# Mutating a minibinder against a DUF721 domain-containing protein

A phenylalanine on a target helix, one turn from a pair of glycines, marked the middle of the binding site. The target was a DUF721 domain-containing protein from Ilumatobacter, and the binder was an 89-residue helical miniprotein.

Target sequence: MDDPVPITRSLDNIMKSLRGTDRIQVGGLFSKWDDAVGAQISAHVKPIKLDKGTLLVEADEAAWATQVKFLSDTIISRLHDVARVDIDRVEVRVKSARRGR

Starting binder: SSEEEEADKKLAEYMELADDLFAYLAKQEKKGPKYISLEMLEFTHDFAKEVLEEAEKSPVYKKDEAKLKKIRSQIKEVEEMIKEAKAKQ

Co-folded model of the target and the binder:
Amino acid sequence: MDDPVPITRSLDNIMKSLRGTDRIQVGGLFSKWDDAVGAQISAHVKPIKLDKGTLLVEADEAAWATQVKFLSDTIISRLHDVARVDIDRVEVRVKSARRGR
Amino acid sequence: SSEEEEADKKLAEYMELADDLFAYLAKQEKKGPKYISLEMLEFTHDFAKEVLEEAEKSPVYKKDEAKLKKIRSQIKEVEEMIKEAKAKQ
């Protein structure tokens, strides 16, 4: 197995190099977040990560975390339609006040 | 070939997604540091580096020096943002 395989530009090679179902969907999630959730939510809530269908977001206040939980199904639907991201559930954390001034 | 044409099309889509991510990061940076997560930064960095690697192999895109230089510059900017974010943890 000493022979190098020539690097070729094929659909399979590009998709393998850049494929990761999570990577393409995470790219859409981040770049389309504001459009998907709207200005009110995006001003107070940021996406953190998408892992195995679970979207973790961080709210700047407990009231906004409650709002996100209430709107979870709507947020999932909007992300699917706007960002082409498949999400099963949304989990919310509140930004810790202990981190800073 | 049809396969090479489809690969070029897919690479172009990924280059556009990288541009969208860089533009989004720039927009979020102007709003303030709370609008950017380390995860967002690290994802953008890793994705853009992979896109750059594929673009440098492409007969079409490897000749686009201005575009490649721009992507390299944008990756370096994200690297500095990552360093700053990690220093605050």

All structures and outcomes here were computed, and none was confirmed by experiment.

In the starting model that phenylalanine, target F30, lay against binder Y24, M40 and F43. Target I14, L18 and I24 formed a hydrophobic patch on one side, with target D34 and the K46 to I48 strand on the other. Each round mutated the working design, meaning the best binder so far. Below, residues belong to the binder unless labelled as the target's.

1. Predicted binding after Y24L and S37Y was much weaker. Y24, on helix 1, had rested against target F30, S31 and D34 and hydrogen-bonded to the aspartate, while loop residue S37 had grazed the target strand. The variant could not be placed with confidence. Leucine lacks tyrosine's ring and hydroxyl, and a tyrosine at 37 may have crowded the strand, so either mutation could have been responsible. Both were dropped.

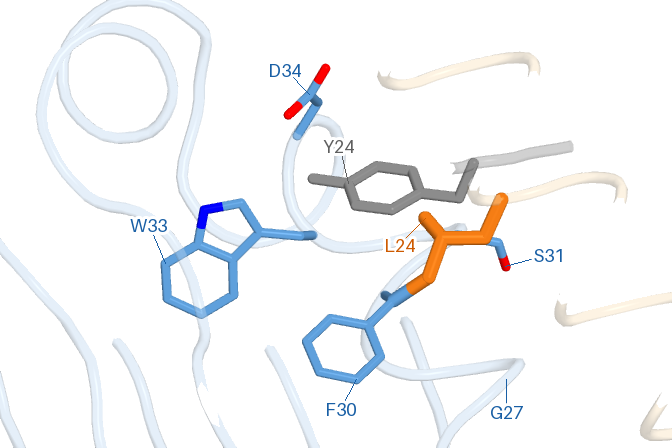
Y24L near target F30, S31 and D34, with the old side chain gray, the new one orange and target residues blue. Only one of the repeated predictions is pictured each time, with dashes for its possible hydrogen bonds; the description keeps to bonds found in a majority of the models.

2. With S58D, the working design was outperformed in modelled binding. This loop serine had only brushed target R9, and the aspartate made no lasting contact. Longer-range attraction to the arginine was plausible, but the contacts did not explain the gain. S58D was carried forward.

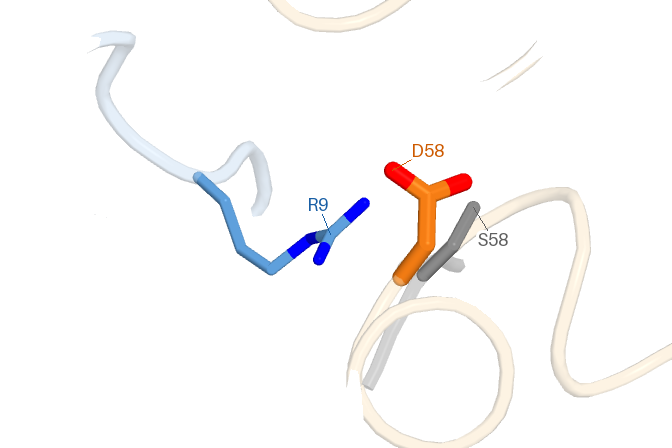
S58D shown with target R9.

3. Computed binding with E4S worsened. E4, near the start of helix 1, had no regular partner on the target, and serine only skimmed target I7. Serine favors helices less than glutamate and carries no charge; either difference might have mattered. E4 stayed.

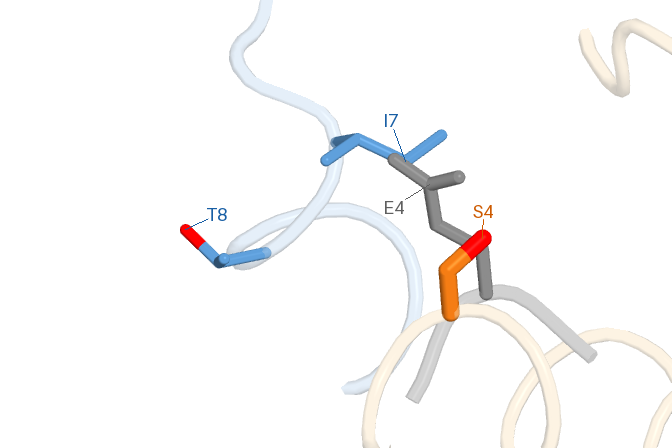
E4S shown with target I7 and T8.

4. Y14L, E39Y and M40A together were a predicted loss for binding. On helix 1, L14 kept the tyrosine's contacts with target L18 and I24. On helix 2, Y39 reached beyond target I48 to target F30 and K49, while A40 still touched target F30 but lost target P47. Y24 also lost its packing and hydrogen bond with target D34, and S37 shifted from target K46 to I48. The center of the interface seemed disturbed, though no single mutation could be blamed, and the set was discarded.

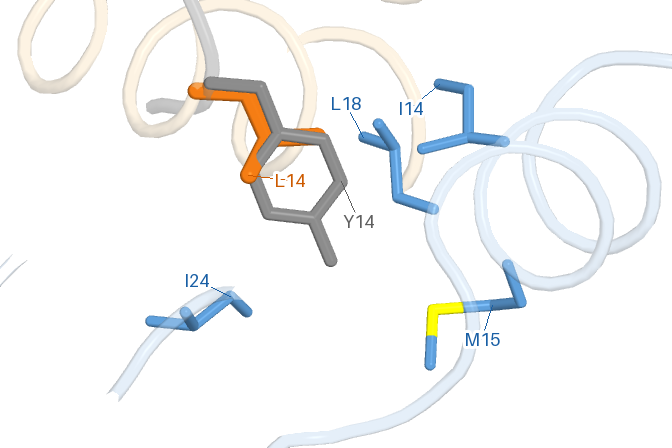
Y14L among target I14, M15, L18 and I24.

5. Binding after D8N was predicted to be far weaker. This helix 1 aspartate had formed a salt bridge with target R9 in the starting model, but had no stable contact in the working design, and neither did asparagine. Lost charge attraction was a possible cause, although the contacts did not account for so large a drop. D8 was retained.

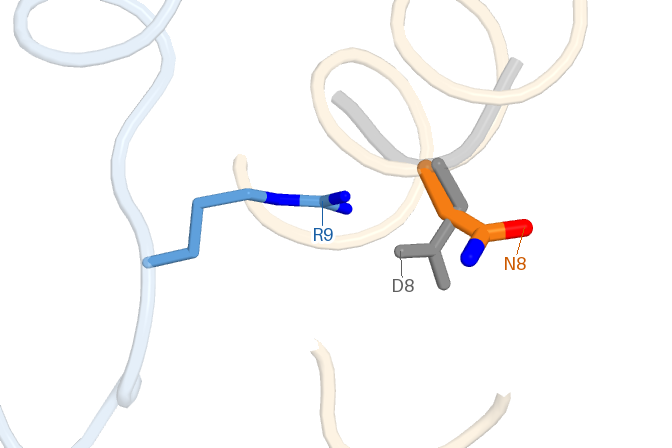
D8N shown with target R9.

6. A variant carrying E16K, M40L and V60K surpassed the working design in predicted binding. Position 16 on helix 1 and loop position 60 had no steady target partner before or after. M40 had touched target F30 and P47, whereas L40 touched only the phenylalanine, and E3 gained packing against target I7. The less flexible leucine may have suited the ring, but the added positive charge could also have contributed. All three mutations were kept.

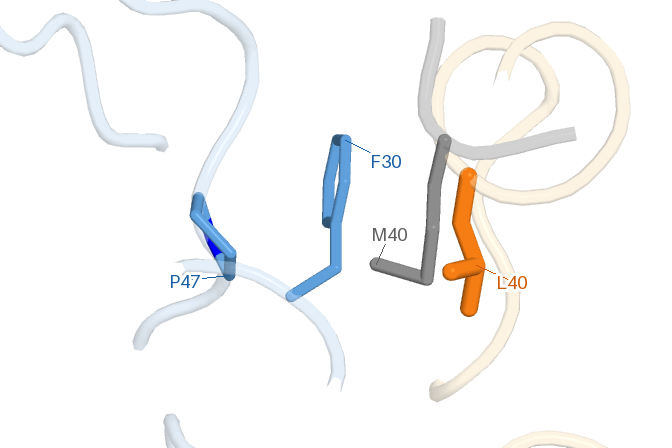
M40L beside target F30 and P47.

7. Modelled binding with E39Y alone worsened sharply. Glutamate had lain against target I48; tyrosine added target F30 and K49, and Q28 gained a hydrogen bond to target D34. More contact therefore did not mean a better design. The ring may have been too bulky here, or the negative charge useful near the strand's lysines. The mutation was rejected.

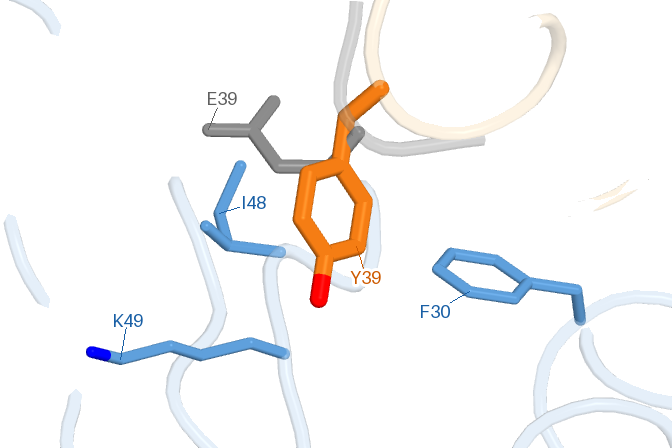
E39Y beside target F30, I48 and K49.

8. E6I, E39F and F47L were a large loss for computed binding. E6 on helix 1 had contacted target L11, while E39 and F47 on helix 2 had contacted target I48 and I24, respectively. No reliable complex emerged. The aromatic at 39 echoed round 7, though the other mutations could have added to the damage. None was kept.

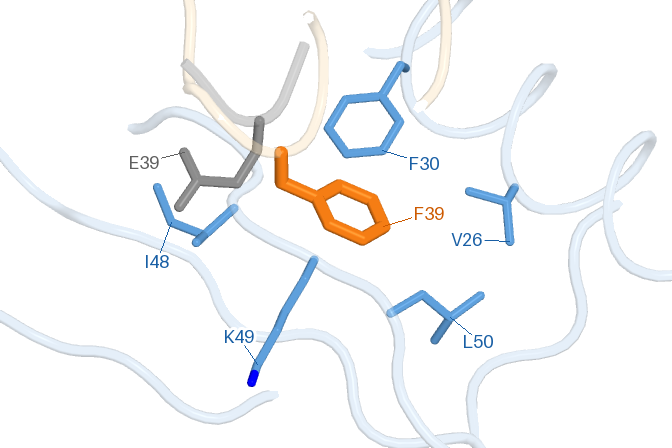
E39F with target V26, F30, I48 and K49.

9. Expected binding after Y24K, E54N and P59Q was much weaker. Y24 had spanned target F30, S31 and D34, E54 on helix 2 had hydrogen-bonded to target S17, and loop residue P59 had no persistent contact. The variant's placement was uncertain. Lysine could in principle pair with target D34 but would not reproduce a ring's flat packing, and asparagine may have fallen short of the serine. The working design stood.

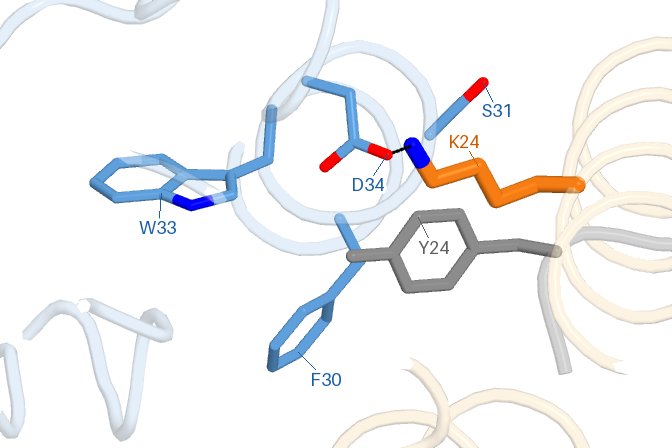
Y24K with target F30, S31, W33 and D34.

10. Against Y14L, Q28N and E39Y, the working design remained by far the better predicted binder. Y14 had covered the target's hydrophobic patch, Q28 on helix 1 had grazed target D34, and E39 had met target I48. The new contacts could not be read reliably. E39Y, already harmful alone, was the likeliest cause, and the set was dropped.

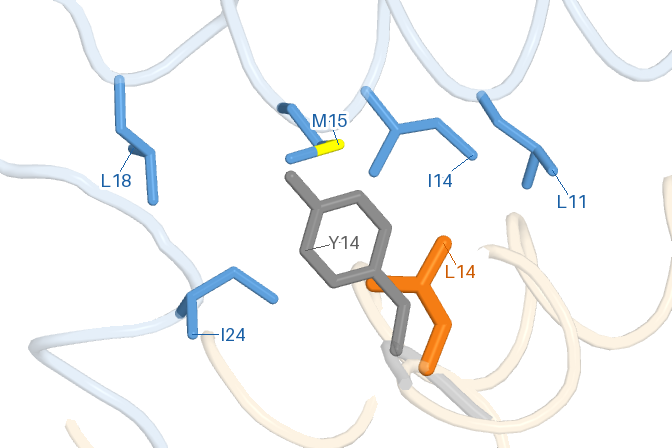
Y14L with target L11, I14, M15, L18 and I24.

11. Predicted binding with L40A declined. Alanine still touched target F30, but Y24 lost its packing and hydrogen bond with target D34, and E3 left target I7. New hydrogen bonds from Q28 to target D34 and from S37 to the backbone of target P47 did not make up the difference. Y24 had lost the same contacts alongside A40 in round 4, suggesting that a larger side chain at 40 helped seat the binder. L40 stayed.

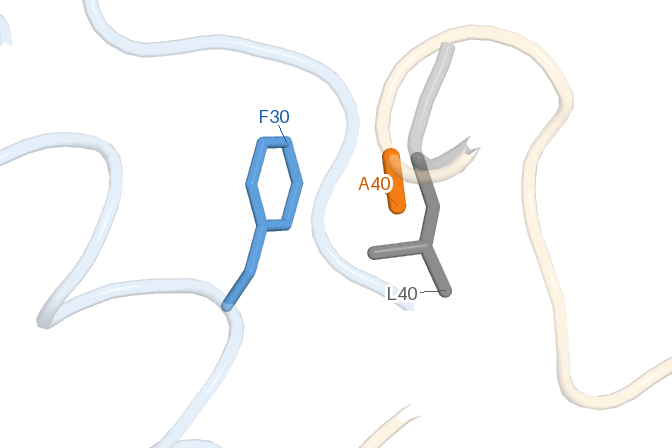
L40A beside target F30.

12. E39F with D58N was a heavy loss for modelled binding. E39 had leaned on target I48 and D58 had lightly touched target R9, but the variant had no dependable pose. A ring at 39 was again suspect, although the removal of charge at 58 was not tested separately. Neither mutation was adopted.

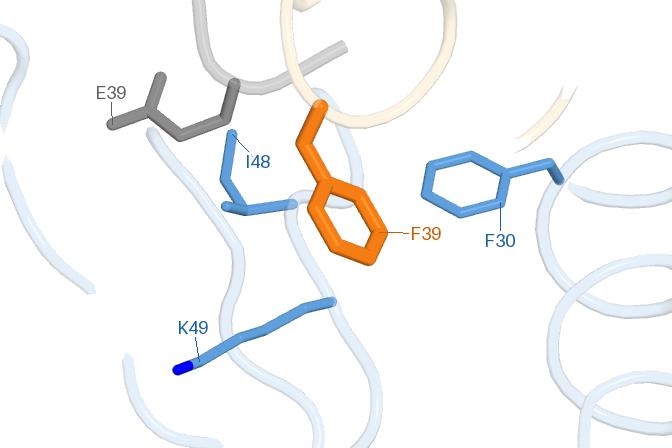
E39F with target F30, I48 and K49.

13. Computed binding after L11Y, K34L and E50N was far weaker. Binder L11, on helix 1, had just reached target I14. Loop residue K34 had made a backbone hydrogen bond to target K46 and a salt bridge with target D60, and E50 on helix 2 had touched target L18 and paired with target R23. No trustworthy complex was obtained. Removing the charges behind both salt bridges was a plausible cause, as was extra bulk at 11. All three were discarded.

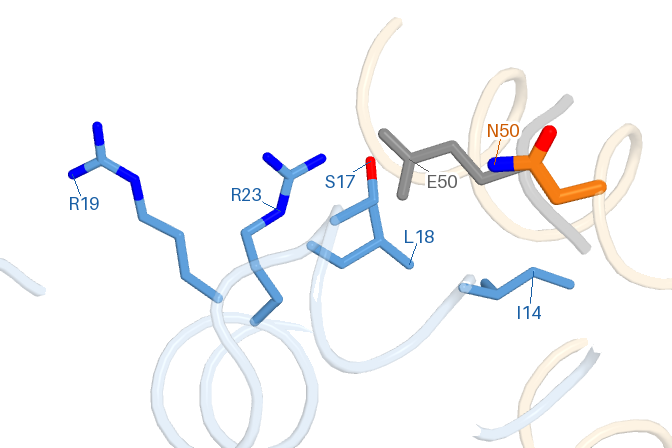
E50N with target S17, L18, R19 and R23.

14. Compared with Y24H, K31H and F43N, the working design was predicted to bind far better. Y24 and K31 on helix 1 had both engaged target D34, and F43 on helix 2 had lain across target R23, V26, G27 and F30. The variant could not be positioned confidently. Small, polar asparagine probably could not cover the surface left open by the glycine, and mostly neutral histidine would replace lysine poorly in a salt bridge. These effects were not separated, and nothing was kept.

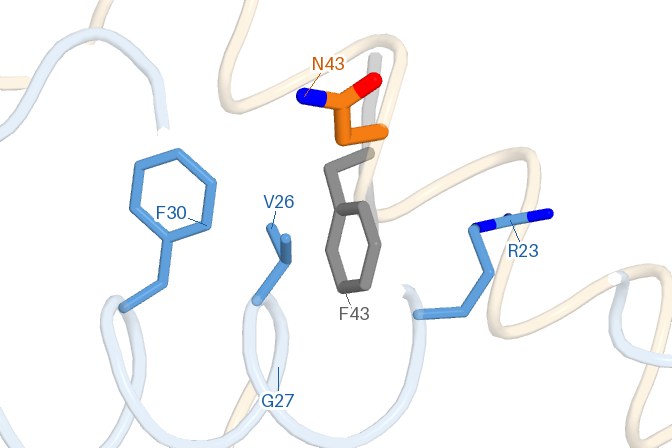
F43N, laid onto the earlier design's pose, with target R23, V26, G27 and F30.

15. Expected binding with E39F, L40M and D58N worsened greatly. The original residues had met target I48, F30 and, faintly, R9, respectively; the variant's contacts were unresolved. This was the round 12 pair with methionine restored at 40, which did not rescue it. The working design was unchanged.

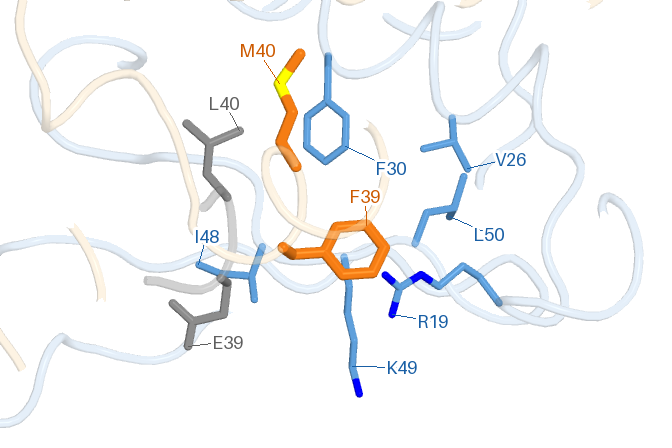
E39F and L40M with target V26, F30, I48 and K49.

16. L17I was a loss for predicted binding. Both isomers sat on helix 1 against target I24 and G27. The variant even gained packing from A7 to target L11 and from K10 to target M15, plus a salt bridge from D20 to target K32, so the contacts did not explain the result. Isoleucine branches closer to the backbone and may have fitted less well where the helices met. L17 was retained.

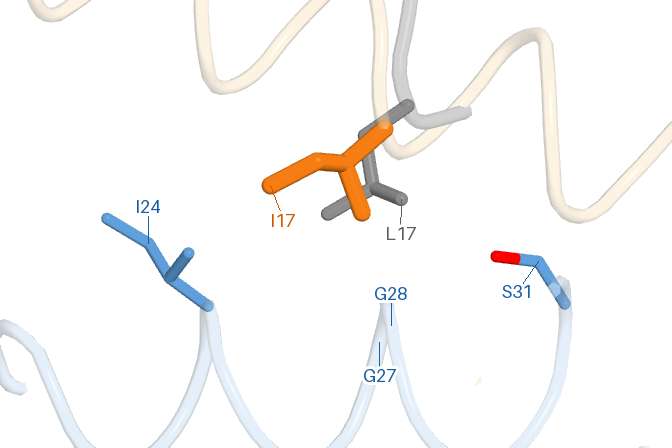
L17I beside target I24, G27, G28 and S31.

17. Modelled binding after E6R, L17R and S37D was much weaker. E6 had touched target L11, L17 target I24 and G27, and S37 target K46. No convincing pose was found. A long, charged arginine in the nonpolar contact at 17 was a reasonable suspect given round 16, but was not isolated. The set was rejected.

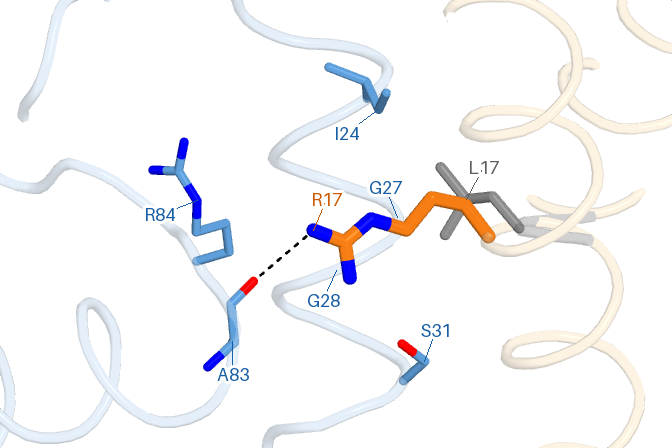
L17R with target I24, G27, G28, S31 and R84.

18. With Y14L and E50D, the working design was outperformed in computed binding. L14 held target L18 and I24 while giving up target I14, and the shorter D50 preserved both the packing on target L18 and the salt bridge with target R23. K10 gained target M15, D46 made a backbone hydrogen bond to target R23, and E3 lost target I7. Smaller side chains may have let the helices settle more snugly, though neither mutation could take sole credit. Y14L's earlier losses had both included E39Y. The pair was carried forward.

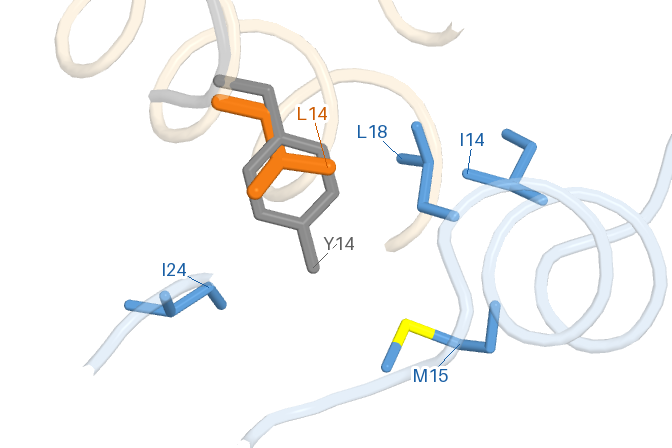
Y14L beside target I14, M15, L18 and I24.

19. Predicted binding with E39V and D58N held about level. V39 touched target F30 in place of target I48, and N58 grazed target R9, where D58 had lacked a steady contact. E4 and D8 gained salt bridges to target R9, while K34 lost its bridge to target D60 and S37 left target K46. These changes may have cancelled. The contrast with round 12, although on a different background, suggested that aromatic bulk at 39 mattered more than lost charge. The working design was retained.

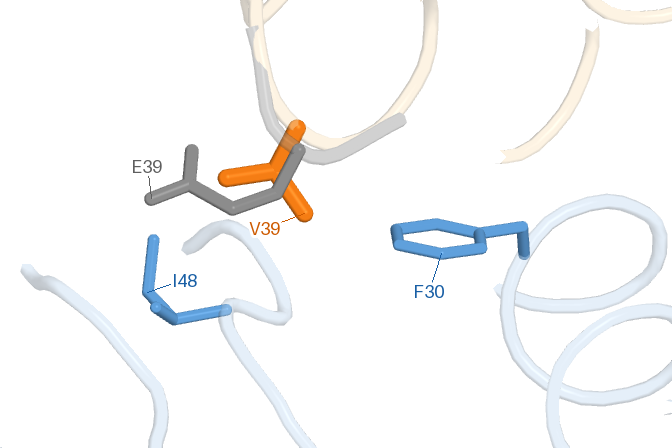
E39V beside target F30 and I48.

The best design overall came from round 18 and carried Y14L, E16K, M40L, E50D, S58D and V60K. It was predicted to bind far better than the starting binder, with a confidently modelled interface.

Final binder: SSEEEEADKKLAELMKLADDLFAYLAKQEKKGPKYISLELLEFTHDFAKDVLEEAEKDPKYKKDEAKLKKIRSQIKEVEEMIKEAKAKQ

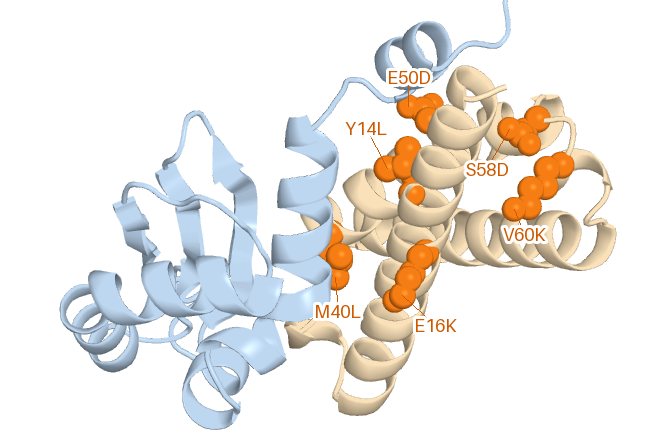
The final complex, with the target pale blue, the binder pale orange and side chains that differ from the start as orange spheres.

For this target, the predictions favored a hydrophobic center: aromatic F43 over target G27 and F30, leucine at 40 against that phenylalanine, and L14, L17 and L21 along the surface from target L18 to S31. Y24 joined this center to a polar rim by hydrogen-bonding to target D34. Around the rim, the best model paired K31 with target D34, K34 with target D60, an acid at 50 with target R23, and E54 with target S17. Most of these roles rested on contacts and combined mutations rather than single tests.

The predictions argued most directly against an aromatic at 39, alanine at 40, isoleucine at 17, and replacing the acids at 4 and 8 with serine and asparagine. They favored well-fitted nonpolar side chains bordered by complementary charges, and did not reward extra contacts for their own sake.